# Side-chain edits in a minibinder for yeast Sm D3

The target is the Sm domain of small nuclear ribonucleoprotein Sm D3 from Saccharomyces cerevisiae.

Target sequence: IPVKLLNEAQGHIVSLELTTGATYRGKLVESEDSMNVQLRDVIATEPQGAVTHMDQIFVRGSQIKFIVVPDLL

Starting binder: SERLREEIRTVRFLIRAIEAVLAGEGDGPFVILNPAAYAASNPWGARFVRENPELVAEHDSIAGDTPDEARRFQQLTLRILRLYLADLEAELAQ

The predicted pose of the binder on its target:
């Protein structure tokens, strides 16, 4: 798992999808070797399409199906 | 079946994103896939991971610390997603 690439994405907007099908888009402020991440200014989209805003969320890497990291290469 | 179609749509999006980056069409997203989470999330992912243990292990072993390793990681991610998509499409056809 490219942990260094994920760490370099700090400060950038990322998108992720959870095992539940929910998606989060927000600024990556912290990442760990286990893929645990903390996002700020988060737009959360539930599987049914409901959209909410959160100031901050912590997500365990085991719940993350994928992370899309823009503009790093 | 709607959940299956949504899964297919997402996988197609990820494939197209990776293909664009690998083709050199400018800056593009880097996709970090977690196959274990797919196995935990739905029966199609669970079957895929069970049936492709060496491919998943190779994917999980890549550190991606250099540009060449990151590119190889994306190439392997693309291979995984294409195989997974084929499985999903076969399931939808039933």
């Amino acid at each position: 798992i490219p942990v260094k690439l994920l760490n370099e994405a700090q400060g950038h907007i990322v998108s992720l999808e959870l095992t539940t099908g929910a998606t989060y888009r927000g600024k990556l402020v912290e990442s760990e070797d286990s893929m645990n991440v903390q996002l700020r200014d988060v737009i959360a989209t539930e599987p049914q399409g409901a959209v909410t805003h959160m100031d901050q969320i912590f997500v365990r890497g085991s719940q993350i199906k994928f992370i899309v990291v823009p503009d790093l290469l | 079946s709607e959940r299956l179609r949504e899964e297919i749509r997402t996988v197609r999006f990820l494939i197209r994103a990776i293909e664009a980056v690998l083709a050199g069409e400018g800056d593009g997203p880097f996709v970090i896939l977690n196959p274990a989470a797919y196995a935990a999330s739905n029966p199609w992912g669970a079957r895929f991971v069970r049936e492709n243990p060496e491919l998943v292990a190779e994917h999980d072993s890549i550190a991606g610390d250099t540009p060449d390793e990151a590119r190889r990681f994306q190439q392997l991610t693309l291979r995984i997603l294409r195989l997974y998509l084929a499985d999903l499409e076969a399931e939808l056809a039933q």

All structures and binding effects described here are computed predictions, not measurements.

## N34S/A63Y

Q: How does N34S/A63Y, in the binder's strand and a loop, compare with the starting design, our initial reference?

A: It is predicted to impair binding. The shorter S34 keeps backbone pairing with target K65 but loses asparagine's packing on target M35 and hydrogen bonds to the backbone of target G61 and I64. Those losses may outweigh Y63's new contact with target V3.

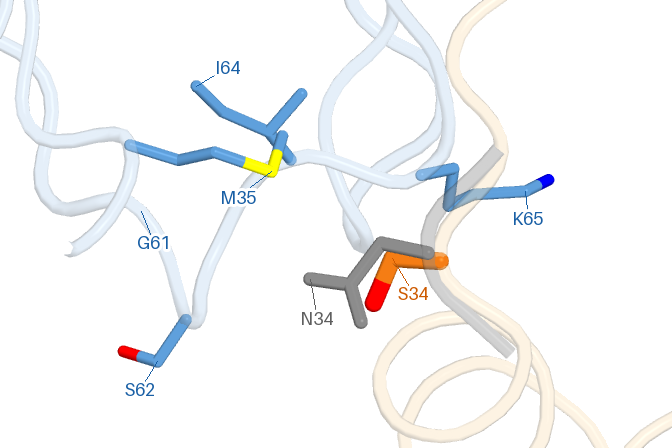
N34S near target M35, G61, I64 and K65, with the old side chain gray, the new one orange and target residues blue. Here and below, any dashes link polar atoms that lie close in one sampled model; the description keeps to bonds found in a majority of the models.

## T10E/P29M/I62F

Q: What follows from T10E/P29M/I62F, in helix 1 and two loops?

A: Predicted binding hardly moves. E10 forms a salt bridge with target K65 but sits near the negative target E17, so attraction and repulsion may cancel. M29 meets target V68, and F62 retains the backbone bond to target I1.

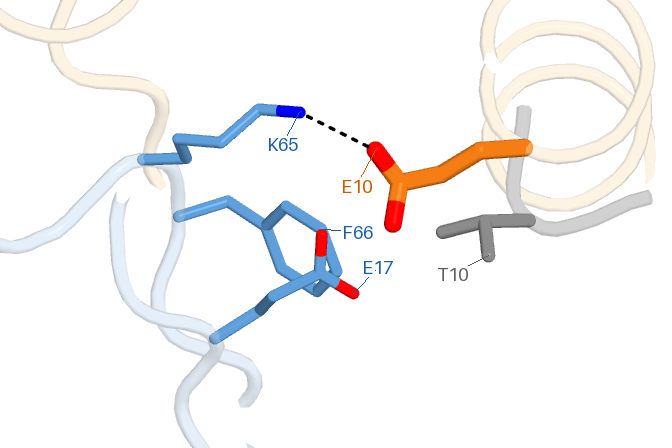
T10E beside target E17, K65 and F66.

## E6R/F73Y

Q: How does E6R/F73Y, in helices 1 and 5, fare?

A: This candidate is predicted to improve binding and becomes the reference. Where E6 has no lasting contact, R6 forms a salt bridge with target E17, rests against target G21 and hydrogen-bonds to its backbone. Y73 touches target P2 as phenylalanine does. The long, positive arginine is the likelier contributor, though neither edit is tested alone.

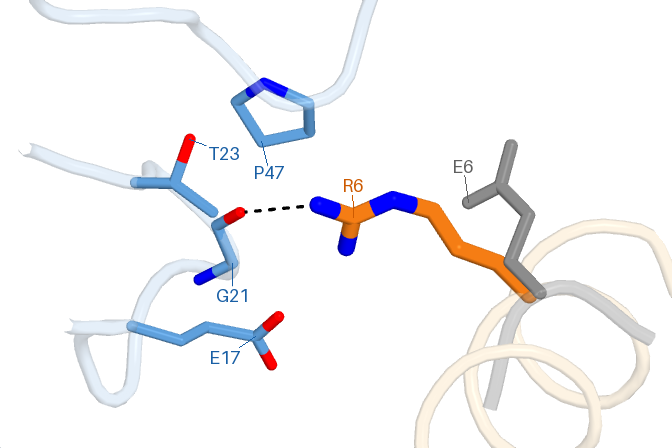
E6R with target E17, G21, T23 and P47.

## L14G/P29M/Y38E

Q: What does L14G/P29M/Y38E do across helix 1, a loop and helix 2?

A: It is computed to be strongly unfavorable. G14 gives up leucine's packing on target F66, and R6 loses its bonds to target E17 and G21. M29 and E38 still touch target V68 and K65, respectively. Glycine removes hydrophobic surface and tends to destabilize helices, making it a plausible but unproven cause.

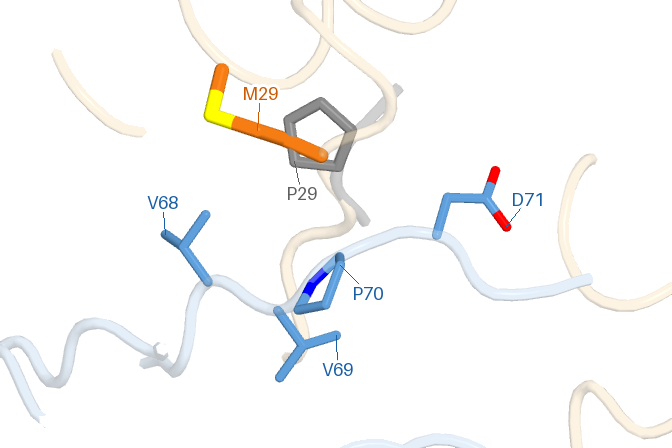
P29M near target V68, V69, P70 and D71.

## T10E/F30P/A63E

Q: What comes of T10E/F30P/A63E, in helix 1, the strand and a loop?

A: The combination is computed to be neutral. E10 again meets both target K65 and E17, while R6's salt bridge disappears. P30 preserves packing on target L5 and the backbone bond to target V69. Position 63 remains at the fringe.

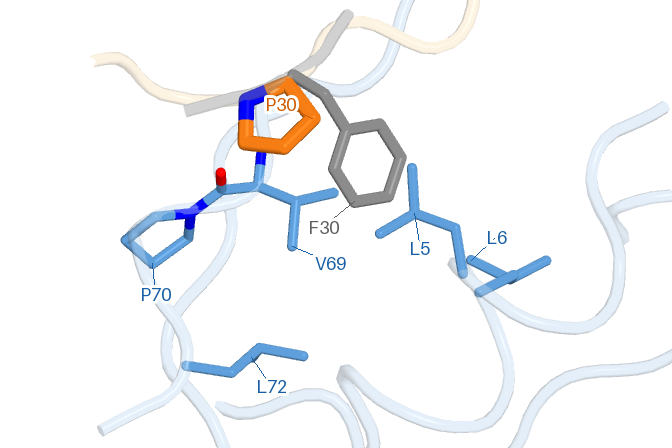
F30P among target L5, L6, V69 and P70.

## V21K

Q: How does V21K, which adds a positive charge to helix 1, compare?

A: It is predicted to improve binding slightly and is carried forward. Valine has no stable partner, whereas lysine reaches target D71 to form a salt bridge, which probably explains the small gain.

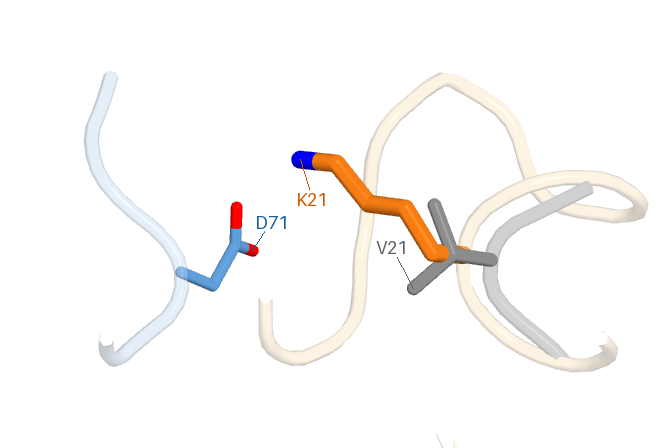
V21K and target D71.

## D27G/Y38M

Q: What is the effect of D27G/Y38M, in a loop and helix 2?

A: Predicted binding stays level, so the reference stands. G27 removes a negative charge near target D71, but M38 largely loses tyrosine's contact with target K65. The two effects may offset each other.

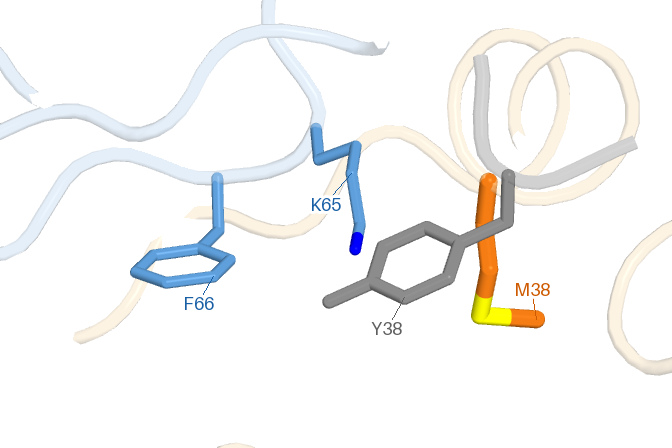
Y38M beside target K65 and F66.

## A17L/D27G/G28A

Q: What about A17L/D27G/G28A, in helix 1 and the following loop?

A: This candidate is computed to be slightly favorable and becomes the reference. L17 reaches target V68, which alanine does not. G27 replaces a like-charge encounter with a backbone hydrogen bond to target D71, while position 28 still only grazes that residue. Added hydrophobic packing and reduced repulsion may both contribute.

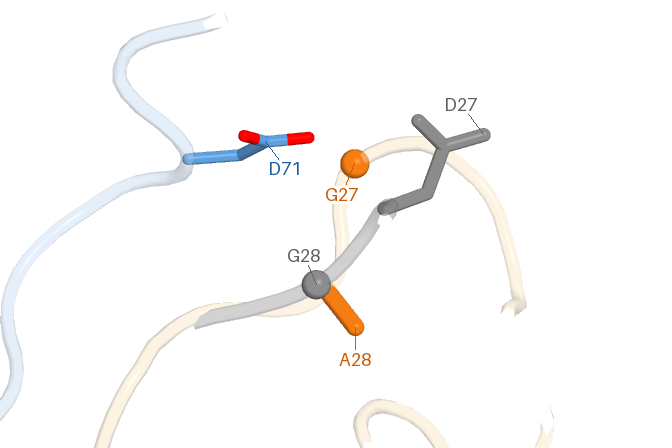
D27G and G28A near target D71.

## N42W

Q: What happens when N42W puts a large ring in a loop?

A: Little changes in predicted binding. Asparagine only brushes target K65, and tryptophan finds no consistent partner, so its extra surface appears unused.

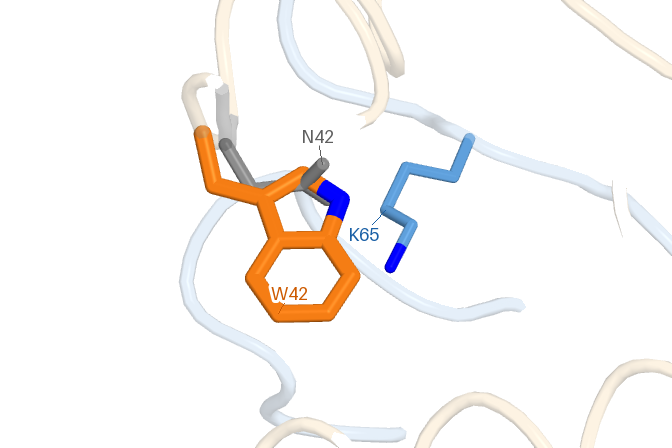
N42W with target K65.

## F30Y

Q: Does F30Y, adding a hydroxyl group in the strand, matter?

A: The edit is computed to be neutral. The ring stays on target L5 and trades contact with target P2 for V69, leaving the backbone pairing intact.

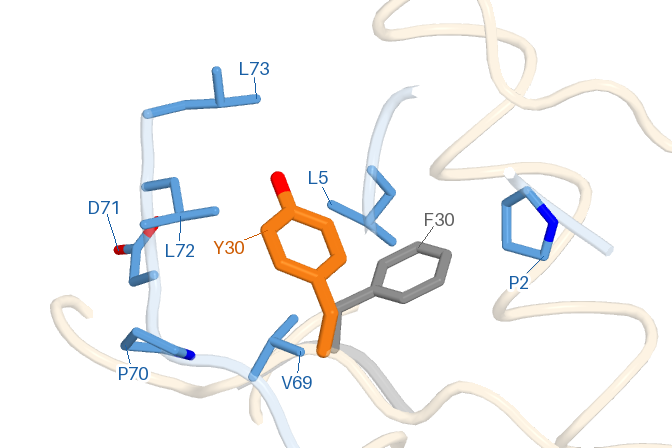
F30Y among target P2, L5, V69 and L73.

## G27K

Q: How does the loop edit G27K fare?

A: It leaves predicted binding about the same. Lysine lies against target D71 in place of glycine's backbone hydrogen bond, but no salt bridge appears despite the opposite charges.

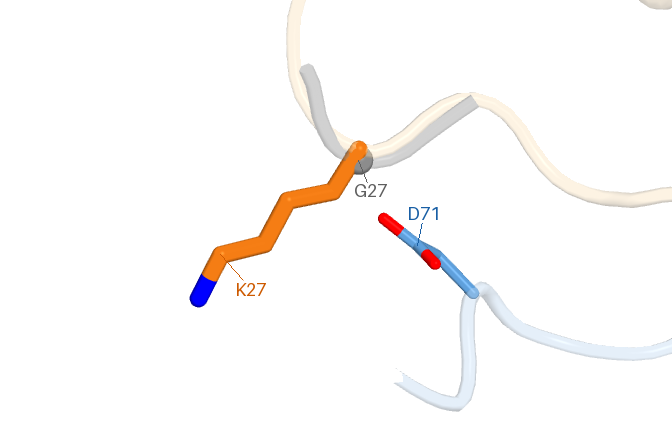
G27K beside target D71.

## G26P

Q: What does G26P, which restricts the same loop's backbone, do?

A: No appreciable change in binding is predicted. Glycine and proline alike make only glancing contact with target D71.

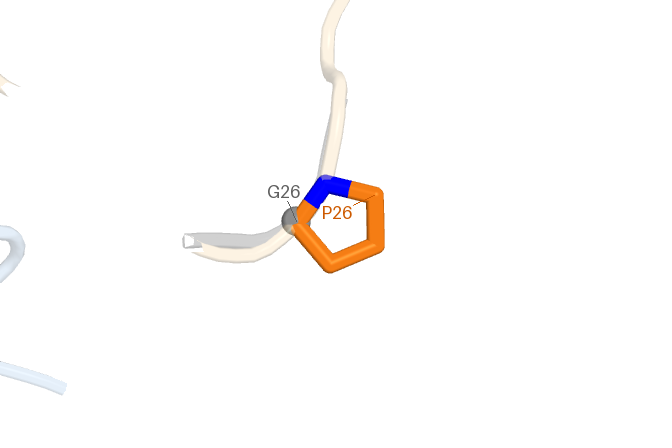
G26P, with no target residue close enough to draw.

## G64Y

Q: What results from G64Y, in the loop before helix 5?

A: Predicted binding matches the reference. Tyrosine adds packing on target I1 and P2, but I62's backbone bond to target I1 and R6's salt bridge are lost, possibly balancing the gain.

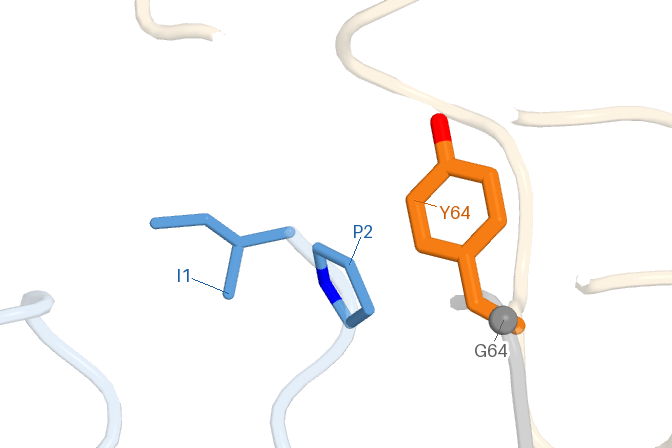
G64Y near target I1 and P2.

## A37V

Q: How does A37V, in helix 2, compare?

A: It is computed to be neutral. Valine extends alanine's contact with target K65 to S62 and I64, while N34 loses its hydrogen bonds to target G61 and I64. Packing may be substituting for polar contacts.

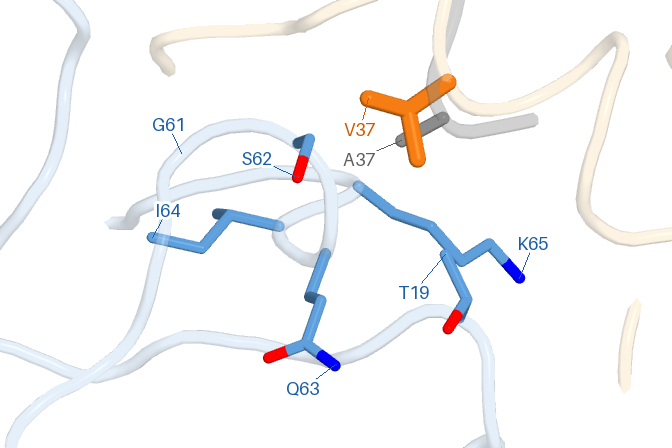
A37V with target G61, S62, I64 and K65.

## G27S/A63E

Q: What do the loop edits G27S/A63E bring?

A: Binding is predicted to hold steady. S27 touches target D71 without glycine's backbone bond, and E63, like alanine, scarcely reaches the target's first residues.

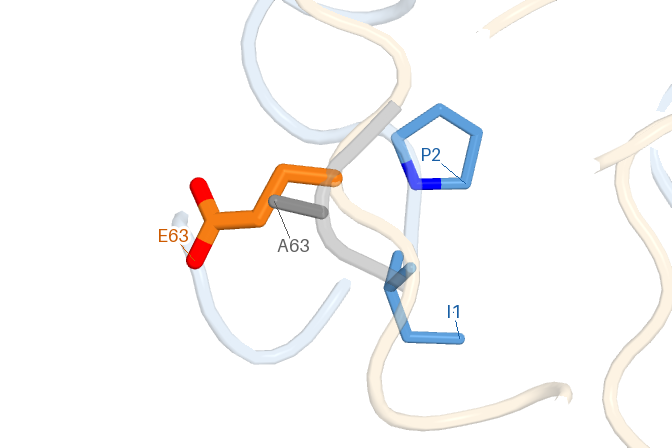
A63E near target I1 and P2.

## K21H/F30A/Y38M

Q: What follows from K21H/F30A/Y38M, in helix 1, the strand and helix 2?

A: The set is computed to be neutral. A30 keeps the backbone bond to target V69 but sheds packing on target P2 and L5, and M38 mostly leaves target K65. K21 has little contact with target D71 in this reference, as does H21. The contacts do not explain why the lost packing is tolerated.

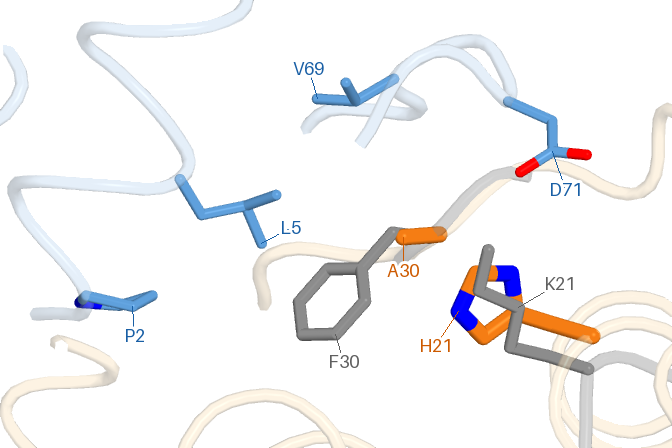
F30A and K21H with target P2, L5, V69 and D71.

## L17Y/N34Y

Q: How does L17Y/N34Y, placing tyrosines in helix 1 and the strand, fare?

A: The pair is predicted to impair binding. Y17 retains contact with target V68. Y34 spreads across target M35 and I64 through I67 but lacks asparagine's hydrogen bonds to target G61 and I64, suggesting that a bulky ring suits this site poorly.

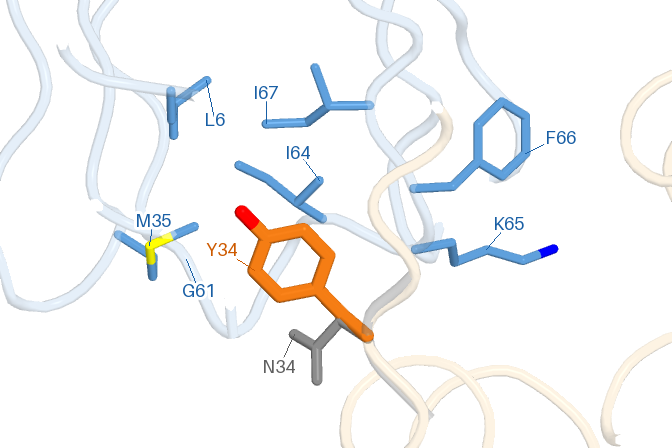
N34Y among target M35, I64, K65, F66 and I67.

## F30P/N34Y/Y73V

Q: What is the effect of F30P/N34Y/Y73V, in the strand and helix 5?

A: It is computed to be unfavorable. P30 shifts its packing from target P2 and L5 to V69 and P70, while V73 still touches target P2. Y34 bonds to the backbone of target M35, but asparagine's bonds to target G61 and I64 again vanish, as does binder I32's contact with target M35. N34Y is a likely cause, though it is never isolated.

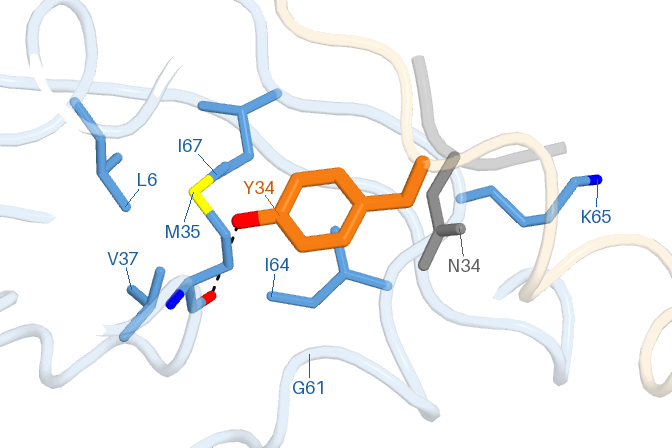
N34Y with target M35, G61, I64, K65 and I67.

## What the predictions favor

The best candidate is the reference set by A17L/D27G/G28A. It carries E6R/A17L/V21K/D27G/G28A/F73Y and is predicted to bind far better than the start.

Final binder: SERLRREIRTVRFLIRLIEAKLAGEGGAPFVILNPAAYAASNPWGARFVRENPELVAEHDSIAGDTPDEARRYQQLTLRILRLYLADLEAELAQ

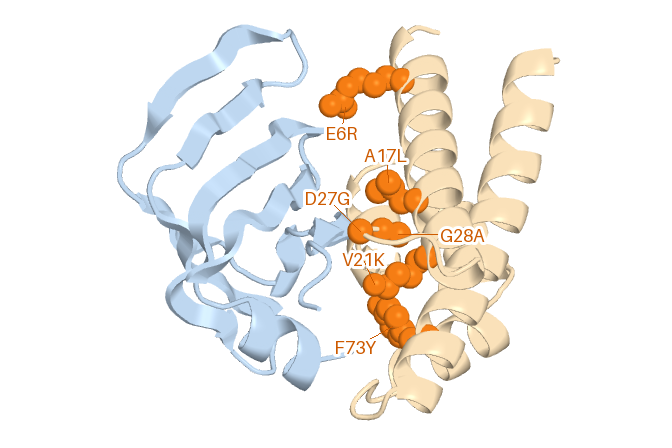
The final complex, with the target pale blue, the binder pale orange and side chains that differ from the start as orange spheres.

The predictions favor a binder strand whose positions 30, 32 and 34 pair with the backbone of target V69, I67 and K65. Position 30 tolerates varied side chains, while the unedited I32 supplies hydrophobic packing. Asparagine appears preferred at 34, perhaps for its size as well as its hydrogen bonds, since A37V removes those side-chain bonds without a predicted penalty.

Along helix 1, the favored pattern is arginine at 6 near target E17, leucines at 14 and 17 against target F66 and V68, and lysine at 21 near target D71, although that salt bridge does not persist. Position 27 accepts glycine, serine or lysine, and extra bulk in the loops brings little. The edits to avoid, each seen only in combination, are serine or tyrosine at 34 and, above all, glycine at 14 together with glutamate at 38.